# Fitting a nanobody to NrdH-redoxin

The site on NrdH-redoxin from Devosia mixes charged side chains, hydrophobic groups and exposed loop backbone. A binder must cover the greasy parts while compensating polar groups for the water it displaces. All structures and outcomes here are a model's predictions, plausible but untested.

Target sequence: MQTSSSTTIEIYTTPTCPDCRQLKAWFDQLGIPFEEHDLARPGVAEQAKARTGVRVAPITVVGTKVYYGTHDTQRARLRQDWPGLFGSGR

Starting nanobody: QVQLAESGGGLVQPGGSLRLSCSASGGNFDYYAMGWYRQAPGKQRELVASIGTKKYGLTNYADSVKGRFTISRDNVEKRVYLEMNNLKPEDTAVYYCNARFLGVDYWGQGTQVTVSS

This is the structural model for those sequences.
């Protein structure tokens, strides 16, 4: 839904992706809303490749930035780039 | 903004059970990730269990409580629960309700749980 930056956080996933499950759990644990796109649906993998240059889940998009690779790699990059949302709290 | 109030703490014998309740008011409960943390004297506050937002509701547990504790949320009554079974003396602590939205934490005042014979 609406965020302070009006930027939507999106993730491209597949149903059997362990790294996708880890990332979604992490976003959910932080109270961060996200939109999910299922790469197994017709046309979605093509859309993901056209938009991001990759088609292998998980793919996270925050604003204009694209993150891919394992959940550990993406978490590290997301914390670095968006410390207010993904950094440790208090 | 959000206000959290815990209840259900008390004194219980080892092997016993307790159910903690946390009521949330203010803000939009559906969007909060909820959790229970605990702090024993002289120790740092630690996560016990968390449950994600209404939409996903994904749970996570500290290793020390897996299989014994269960977190749940009631989105109609805007409450979160921690069902604690097979309690041990090392579970003795003040238990705090937590709400998280967009990476920001909100805390209740805590409820004491004491496990002693």
């Amino acid at each position: 839904m609406q965020t302070s930056s009006s930027t939507t956080i999106e993730i491209y996933t597949t149903p059997t992706c362990p790294d996708c499950r880890q990332l979604k759990a992490w976003f959910d644990q932080l109270g961060i809303p996200f939109e999910e796109h299922d790469l197994a649906r017709p046309g979605v993998a093509e859309q993901a490749k056209a938009r991001t240059g990759v088609r292998v889940a998980p793919i996270t998009v925050v604003g204009t930035k694209v993150y891919y690779g394992t959940h550990d790699t993406q978490r590290a990059r997301l914390r670095q780039d968006w410390p207010g949302l993904f950094g440790s709290g208090r | 903004q959000v206000q959290l109030a815990e209840s259900g703490g008390g004194l219980v014998q080892p092997g016993g059970s307790l159910r903690l309740s946390c009521s949330a008011s203010g803000g939009n409960f559906d969007y909060y990730a909820m959790g229970w943390y605990r702090q024993a004297p002289g120790k740092q506050r630690e996560l016990v269990a968390s449950i994600g937002t209404k939409k996903y509701g994904l749970t996570n547990y500290a290793d020390s409580v897996k299989g014994r504790f269960t977190i749940s949320r009631d989105n109609v009554e805007k409450r979160v629960y921690l069902e604690m079974n097979n309690l041990k003396p090392e579970d003795t602590a003040v238990y705090y309700c937590n709400a998280r939205f967009l990476g920001v934490d909100y805390w209740g005042q805590g409820t004491q749980v004491t496990v002693s014979s």

Each chain is numbered sequentially, without an antibody numbering scheme, and residues belong to the nanobody unless marked as the target's. Every step modifies the parent sequence, the best design so far.

## 1. Phe101Leu and Leu102Tyr

In the CDR3 loop, Phe101 grazes target Leu30 and Gly31, while Leu102 rests on target Leu85 and shares a backbone hydrogen bond with target Gly31. The ranking is essentially unchanged, and the parent sequence stays. Tyr102 adds contact with target Pro33, perhaps offset by hydrogen bonds lost in CDR2.

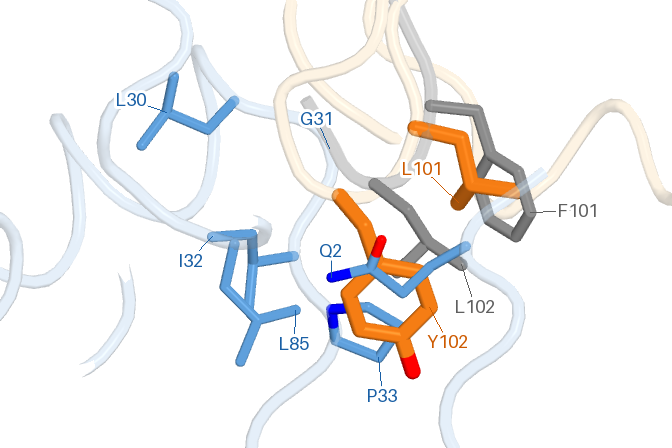
Leu102Tyr and Phe101Leu near target Leu30, Pro33 and Leu85, with old side chains gray, new ones orange and target residues blue. In every panel, a dashed line is a polar contact in that particular model; only those that persist from model to model count as bonds in the text.

## 2. Leu102Trp

The leucine against target Leu85 now changes alone. The design ranks higher and becomes the parent sequence. Trp102 spreads across target Ser4, Ile9, Ile32, Pro33 and Leu85, so its broad ring probably buries more hydrophobic surface.

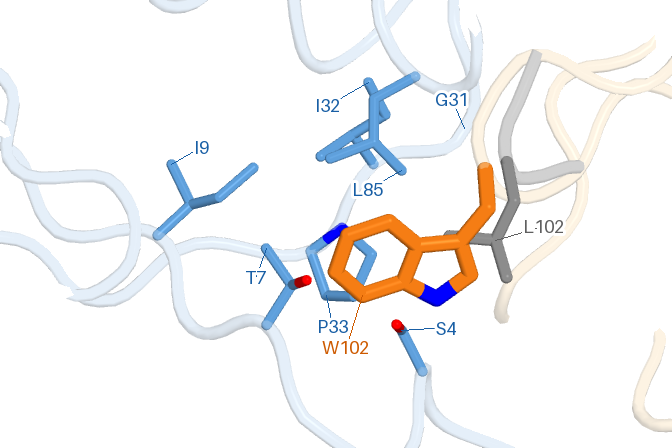
Leu102Trp with target Ile9, Ile32, Pro33 and Leu85.

## 3. Tyr56Thr and Gly103Arg

Tyr56 in CDR2 lies against target Asp28 and Phe34, and Gly103 in CDR3 pairs its backbone with target Leu30. The substitutions are computed to be unfavorable. No reliable binding geometry emerges; lost aromatic packing or crowding at the former glycine could be responsible.

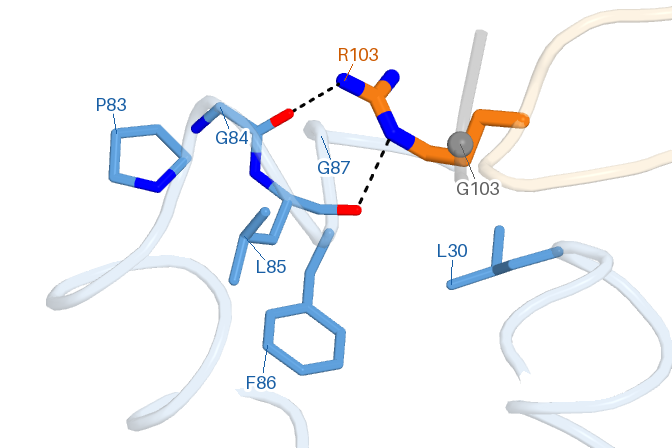
Gly103Arg with target Leu30, Gly84 and Leu85.

## 4. Thr53Ser and Asp105Ala

Thr53 in CDR2 hydrogen-bonds to target Asp28 through both backbone and side chain, whereas Asp105 in CDR3 has no steady partner. This variant ranks lower. The model cannot place it confidently, leaving the cause unresolved.

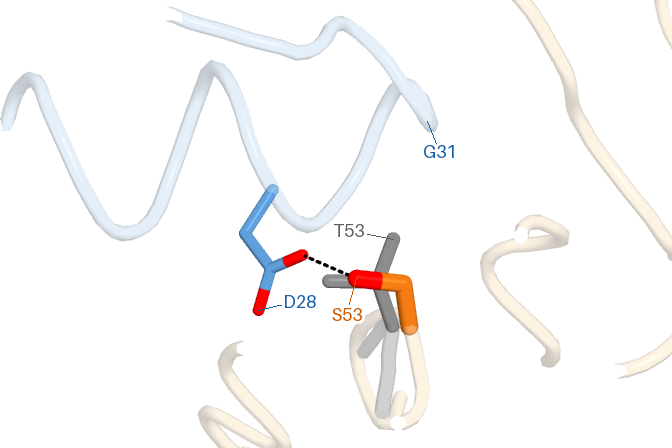
Thr53Ser with target Asp28 and Gly31.

## 5. Arg100Ile

Arg100 in CDR3 leans on target Leu30 and Arg90. The variant is expected to be a stronger binder, and the substitution is kept. Ile100 retains both contacts, and framework Tyr37 gains a hydrogen bond to target Arg90. Removing a positive charge probably lets that arginine settle against the nanobody.

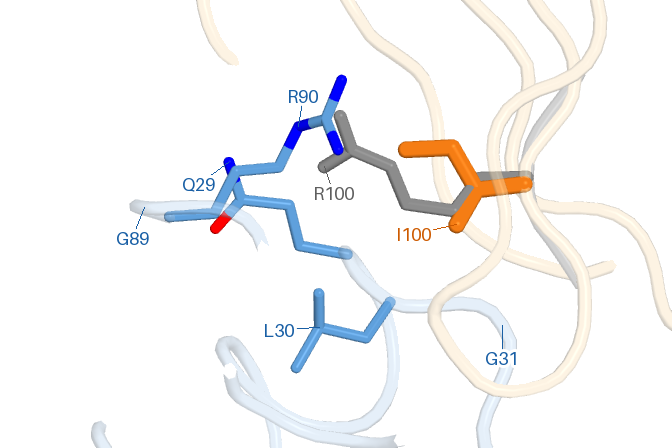
Arg100Ile with target Leu30 and Arg90.

## 6. Ala33Val and Gly57Lys

Ala33 in CDR1 sits against target Gln29, and Gly57 in CDR2 skims target Asp28. The result is a far poorer predicted binder, without a dependable pose. Both substitutions add bulk where space may be limited.

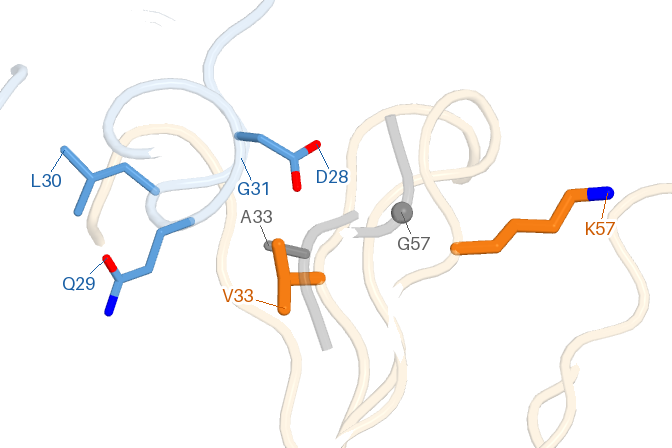
Ala33Val and Gly57Lys with target Asp28 and Gln29.

## 7. Tyr56His, Ile100Arg and Trp102Phe

Tyr56 contacts target Asp28 and Phe34, Ile100 meets target Leu30 and Arg90, and Trp102 covers the hydrophobic patch. The combination ranks far lower. His56 keeps similar contacts, but Arg100 brings like charge near target Arg90, which loses its bond to Tyr37. Phe102 gives up target Thr7 and Ile32. Repulsion and reduced burial plausibly both contribute.

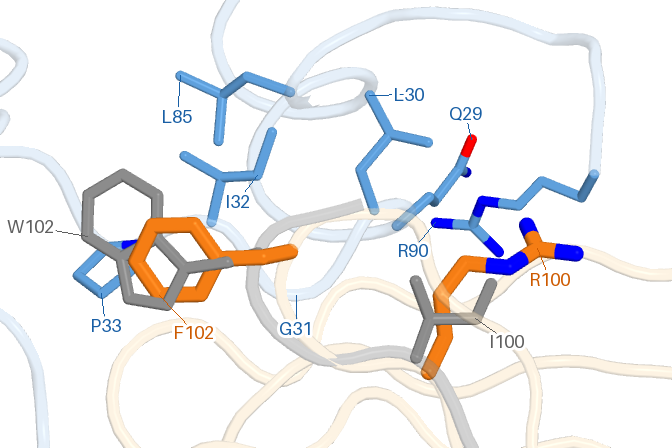
Trp102Phe and Ile100Arg with target Leu30, Pro33, Leu85 and Arg90.

## 8. Trp102Phe and Asp105Asn

In the parent sequence, Trp102 touches target Thr7, Ile32, Pro33 and Leu85, and Asp105 now forms a salt bridge with target Arg90. A weaker binder is expected from this pair. Phe102 covers less of the target, and Asn105 trades the salt bridge for a hydrogen bond to the backbone of target Ser88. New bonds from Asn98 and Gly103 apparently fail to compensate.

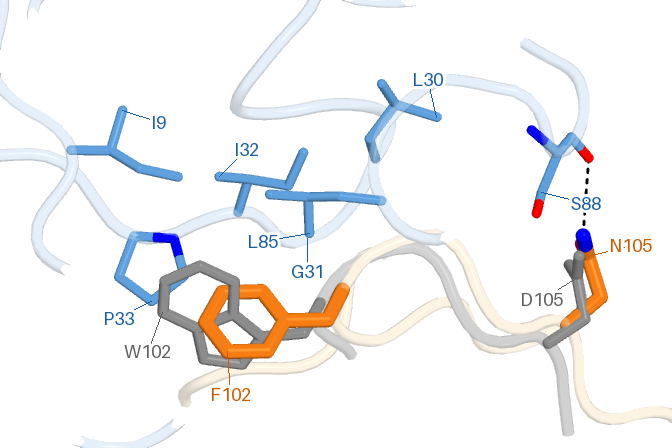
Trp102Phe and Asp105Asn with target Ile32, Pro33, Leu85 and Ser88.

## 9. Asn28Asp, Gly52Ser and Phe101Tyr

Asn28 in CDR1 has no lasting contact, Gly52 in CDR2 brushes target Asp28, and Phe101 grazes target Leu30 and Gly31. Together the substitutions are computed to be favorable, and all carry forward. Ser52 hydrogen-bonds to target Asp28, a plausible but unisolated source of the gain, while the other new residues add no contacts. Elsewhere, Tyr31 reaches target Pro33 and Leu58 loses contacts.

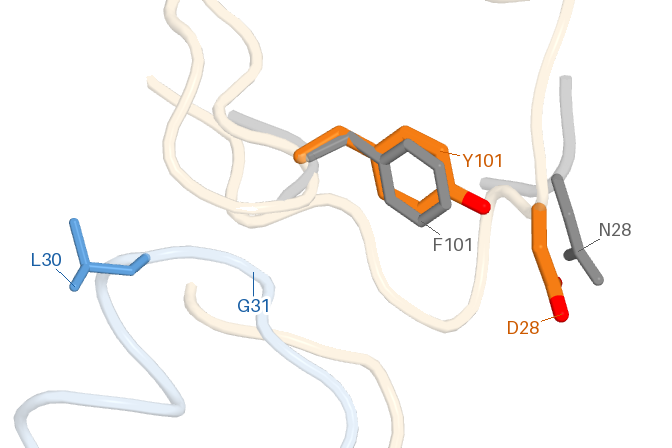
Phe101Tyr and Asn28Asp with target Leu30 and Gly31.

## 10. Ile100Asn and Asp105Ser

Both original residues engage target Arg90, Ile100 by packing and Asp105 by charge. The design ranks much lower. Asn100 bonds to the backbone of target Gln29, but neither new residue holds target Arg90, and the Tyr37 bond disappears. Releasing that arginine is the likely cost.

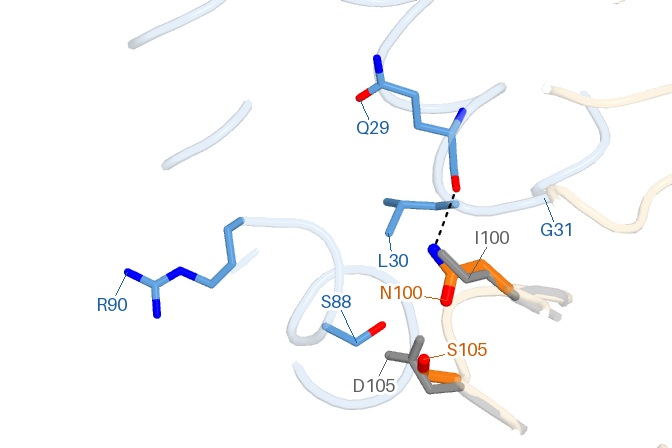
Ile100Asn and Asp105Ser with target Gln29, Leu30 and Arg90.

## 11. Ala33Gly, Tyr56Leu and Asp105Tyr

Ala33 sits lightly by target Gln29, Tyr56 covers target Asp28 and Phe34, and Asp105 pairs with target Arg90. This set is computed to be strongly unfavorable. The nanobody shifts, with Leu56 against target Lys24 and Asp28 and Tyr105 against target Gly89. The lost salt bridge may matter, though the movement makes blame hard to assign.

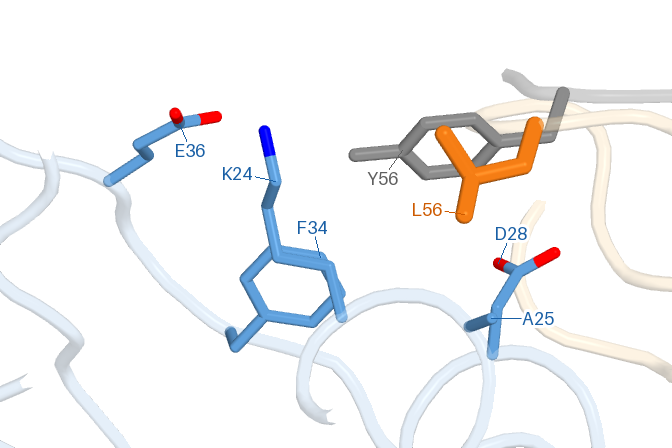
Tyr56Leu with target Lys24, Asp28 and Phe34.

## 12. Leu58Ser

Leu58 in CDR2 makes only glancing contact with target Asp28. Serine gives a much poorer predicted binder. Ser58 touches the same residue just as lightly, so the contacts do not explain the drop.

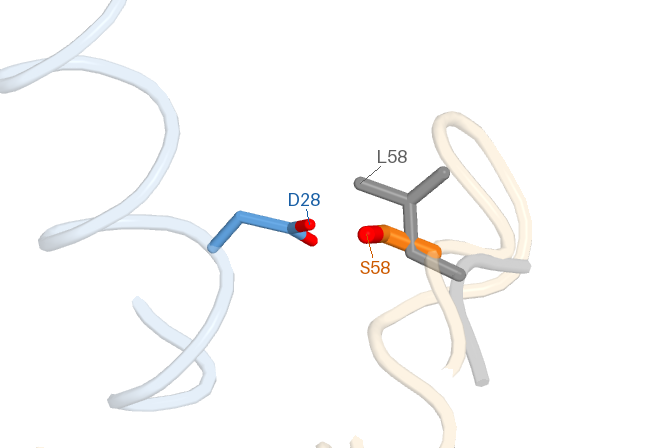
Leu58Ser with target Asp28.

## 13. Asp105Tyr

Asp105, the salt-bridge partner of target Arg90, changes alone. The variant is expected to be a far weaker binder. Tyr105 rests on target Gly89, while target Arg90 also loses Tyr37 and Ile100. This suggests that the carboxylate positions the arginine for its other partners.

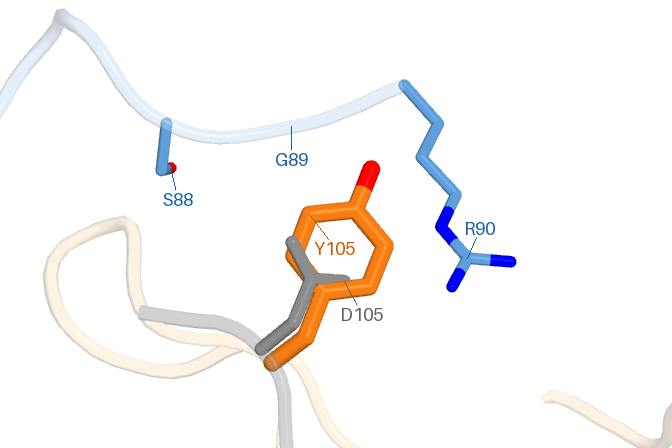
Asp105Tyr with target Ser88, Gly89 and Arg90.

## 14. Ile100Leu and Tyr101Thr

Ile100 presses against target Leu30 and Arg90, while Tyr101 skims target Leu30 and Gly31. The pair ranks far lower. No trustworthy pose is found; isoleucine's shape or the aromatic ring may help support CDR3.

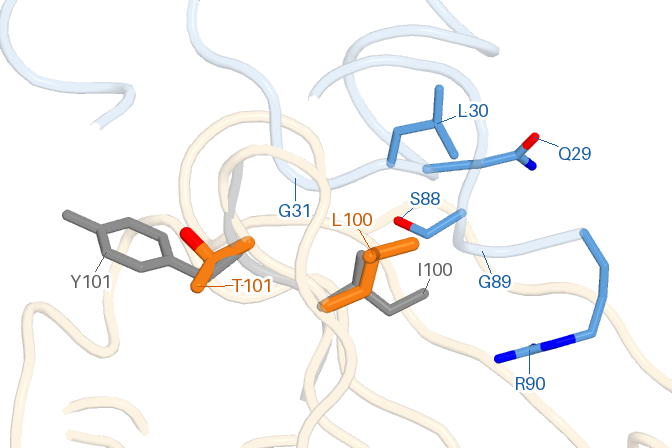
Ile100Leu and Tyr101Thr with target Leu30, Gly31 and Arg90.

## 15. Tyr31Asn and Lys55Arg

Tyr31 in CDR1 lies on target Pro33, and Lys55 in CDR2 has no stable partner. The result is a better predicted binder and becomes the parent sequence. Asn31 keeps the proline contact, Ser52 and Tyr56 gain packing, and Arg55 lies against target Phe34 and hydrogen-bonds to its backbone. Arginine's long reach and flat guanidinium may explain the gain, although neither substitution is tested alone.

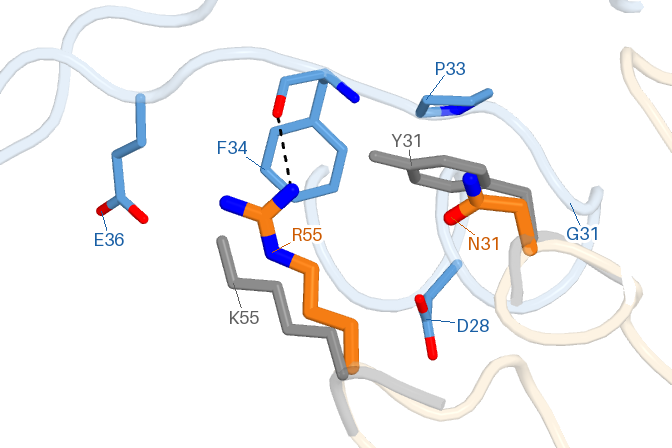
Tyr31Asn and Lys55Arg with target Pro33 and Phe34.

## 16. Asn31Gly, Thr53Asn and Arg55Leu

The original residues contact target Pro33, Asp28 and Phe34, respectively. Replacing them is computed to be highly unfavorable. The binding geometry becomes uncertain, possibly because the CDR2 hydrogen bonds are disrupted.

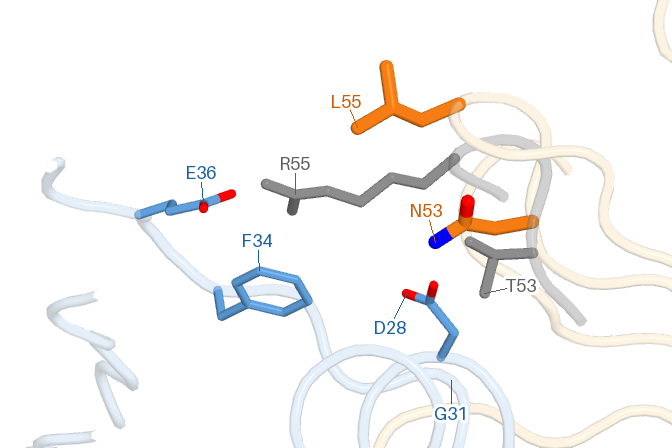
Thr53Asn and Arg55Leu with target Asp28 and Phe34.

## What this target wants

The best design comes from step 15 and ranks far higher than the start, with a confidently predicted interface. It carries Asn28Asp, Tyr31Asn, Gly52Ser, Lys55Arg, Arg100Ile, Phe101Tyr and Leu102Trp.

Final sequence: QVQLAESGGGLVQPGGSLRLSCSASGGDFDNYAMGWYRQAPGKQRELVASISTKRYGLTNYADSVKGRFTISRDNVEKRVYLEMNNLKPEDTAVYYCNAIYWGVDYWGQGTQVTVSS

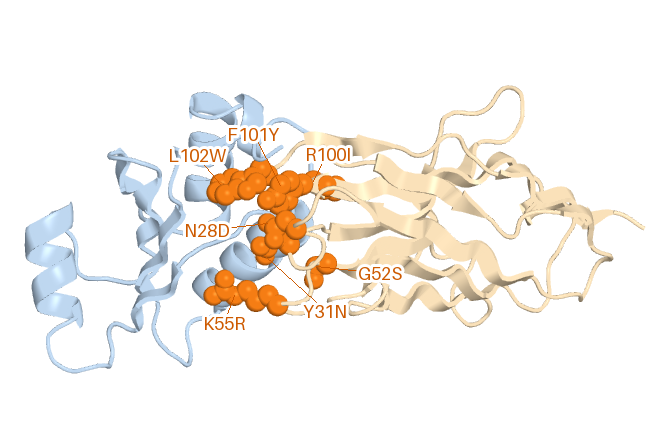
The final complex, with the target pale blue, the nanobody pale orange and changed side chains as orange spheres.

In CDR3, the predictions favor tryptophan at 102 over the patch around target Ile32, Pro33 and Leu85. They also favor uncharged isoleucine at 100 and negatively charged aspartate at 105, which join Tyr37 around target Arg90. Single substitutions support each of these choices. Backbone bonds from Trp102 and Gly103 to target Gly31 and Leu30 further secure the loop.

In CDR2, they favor small hydroxyl side chains at 52 and 53 for target Asp28, with Arg55 and Tyr56 against target Phe34, though this evidence comes from combined substitutions.

The predictions argue against positive charge at 100, loss of the salt bridge at 105, serine in place of Leu58 despite its sparse contacts and, more tentatively, added bulk at 33, 57 or 103.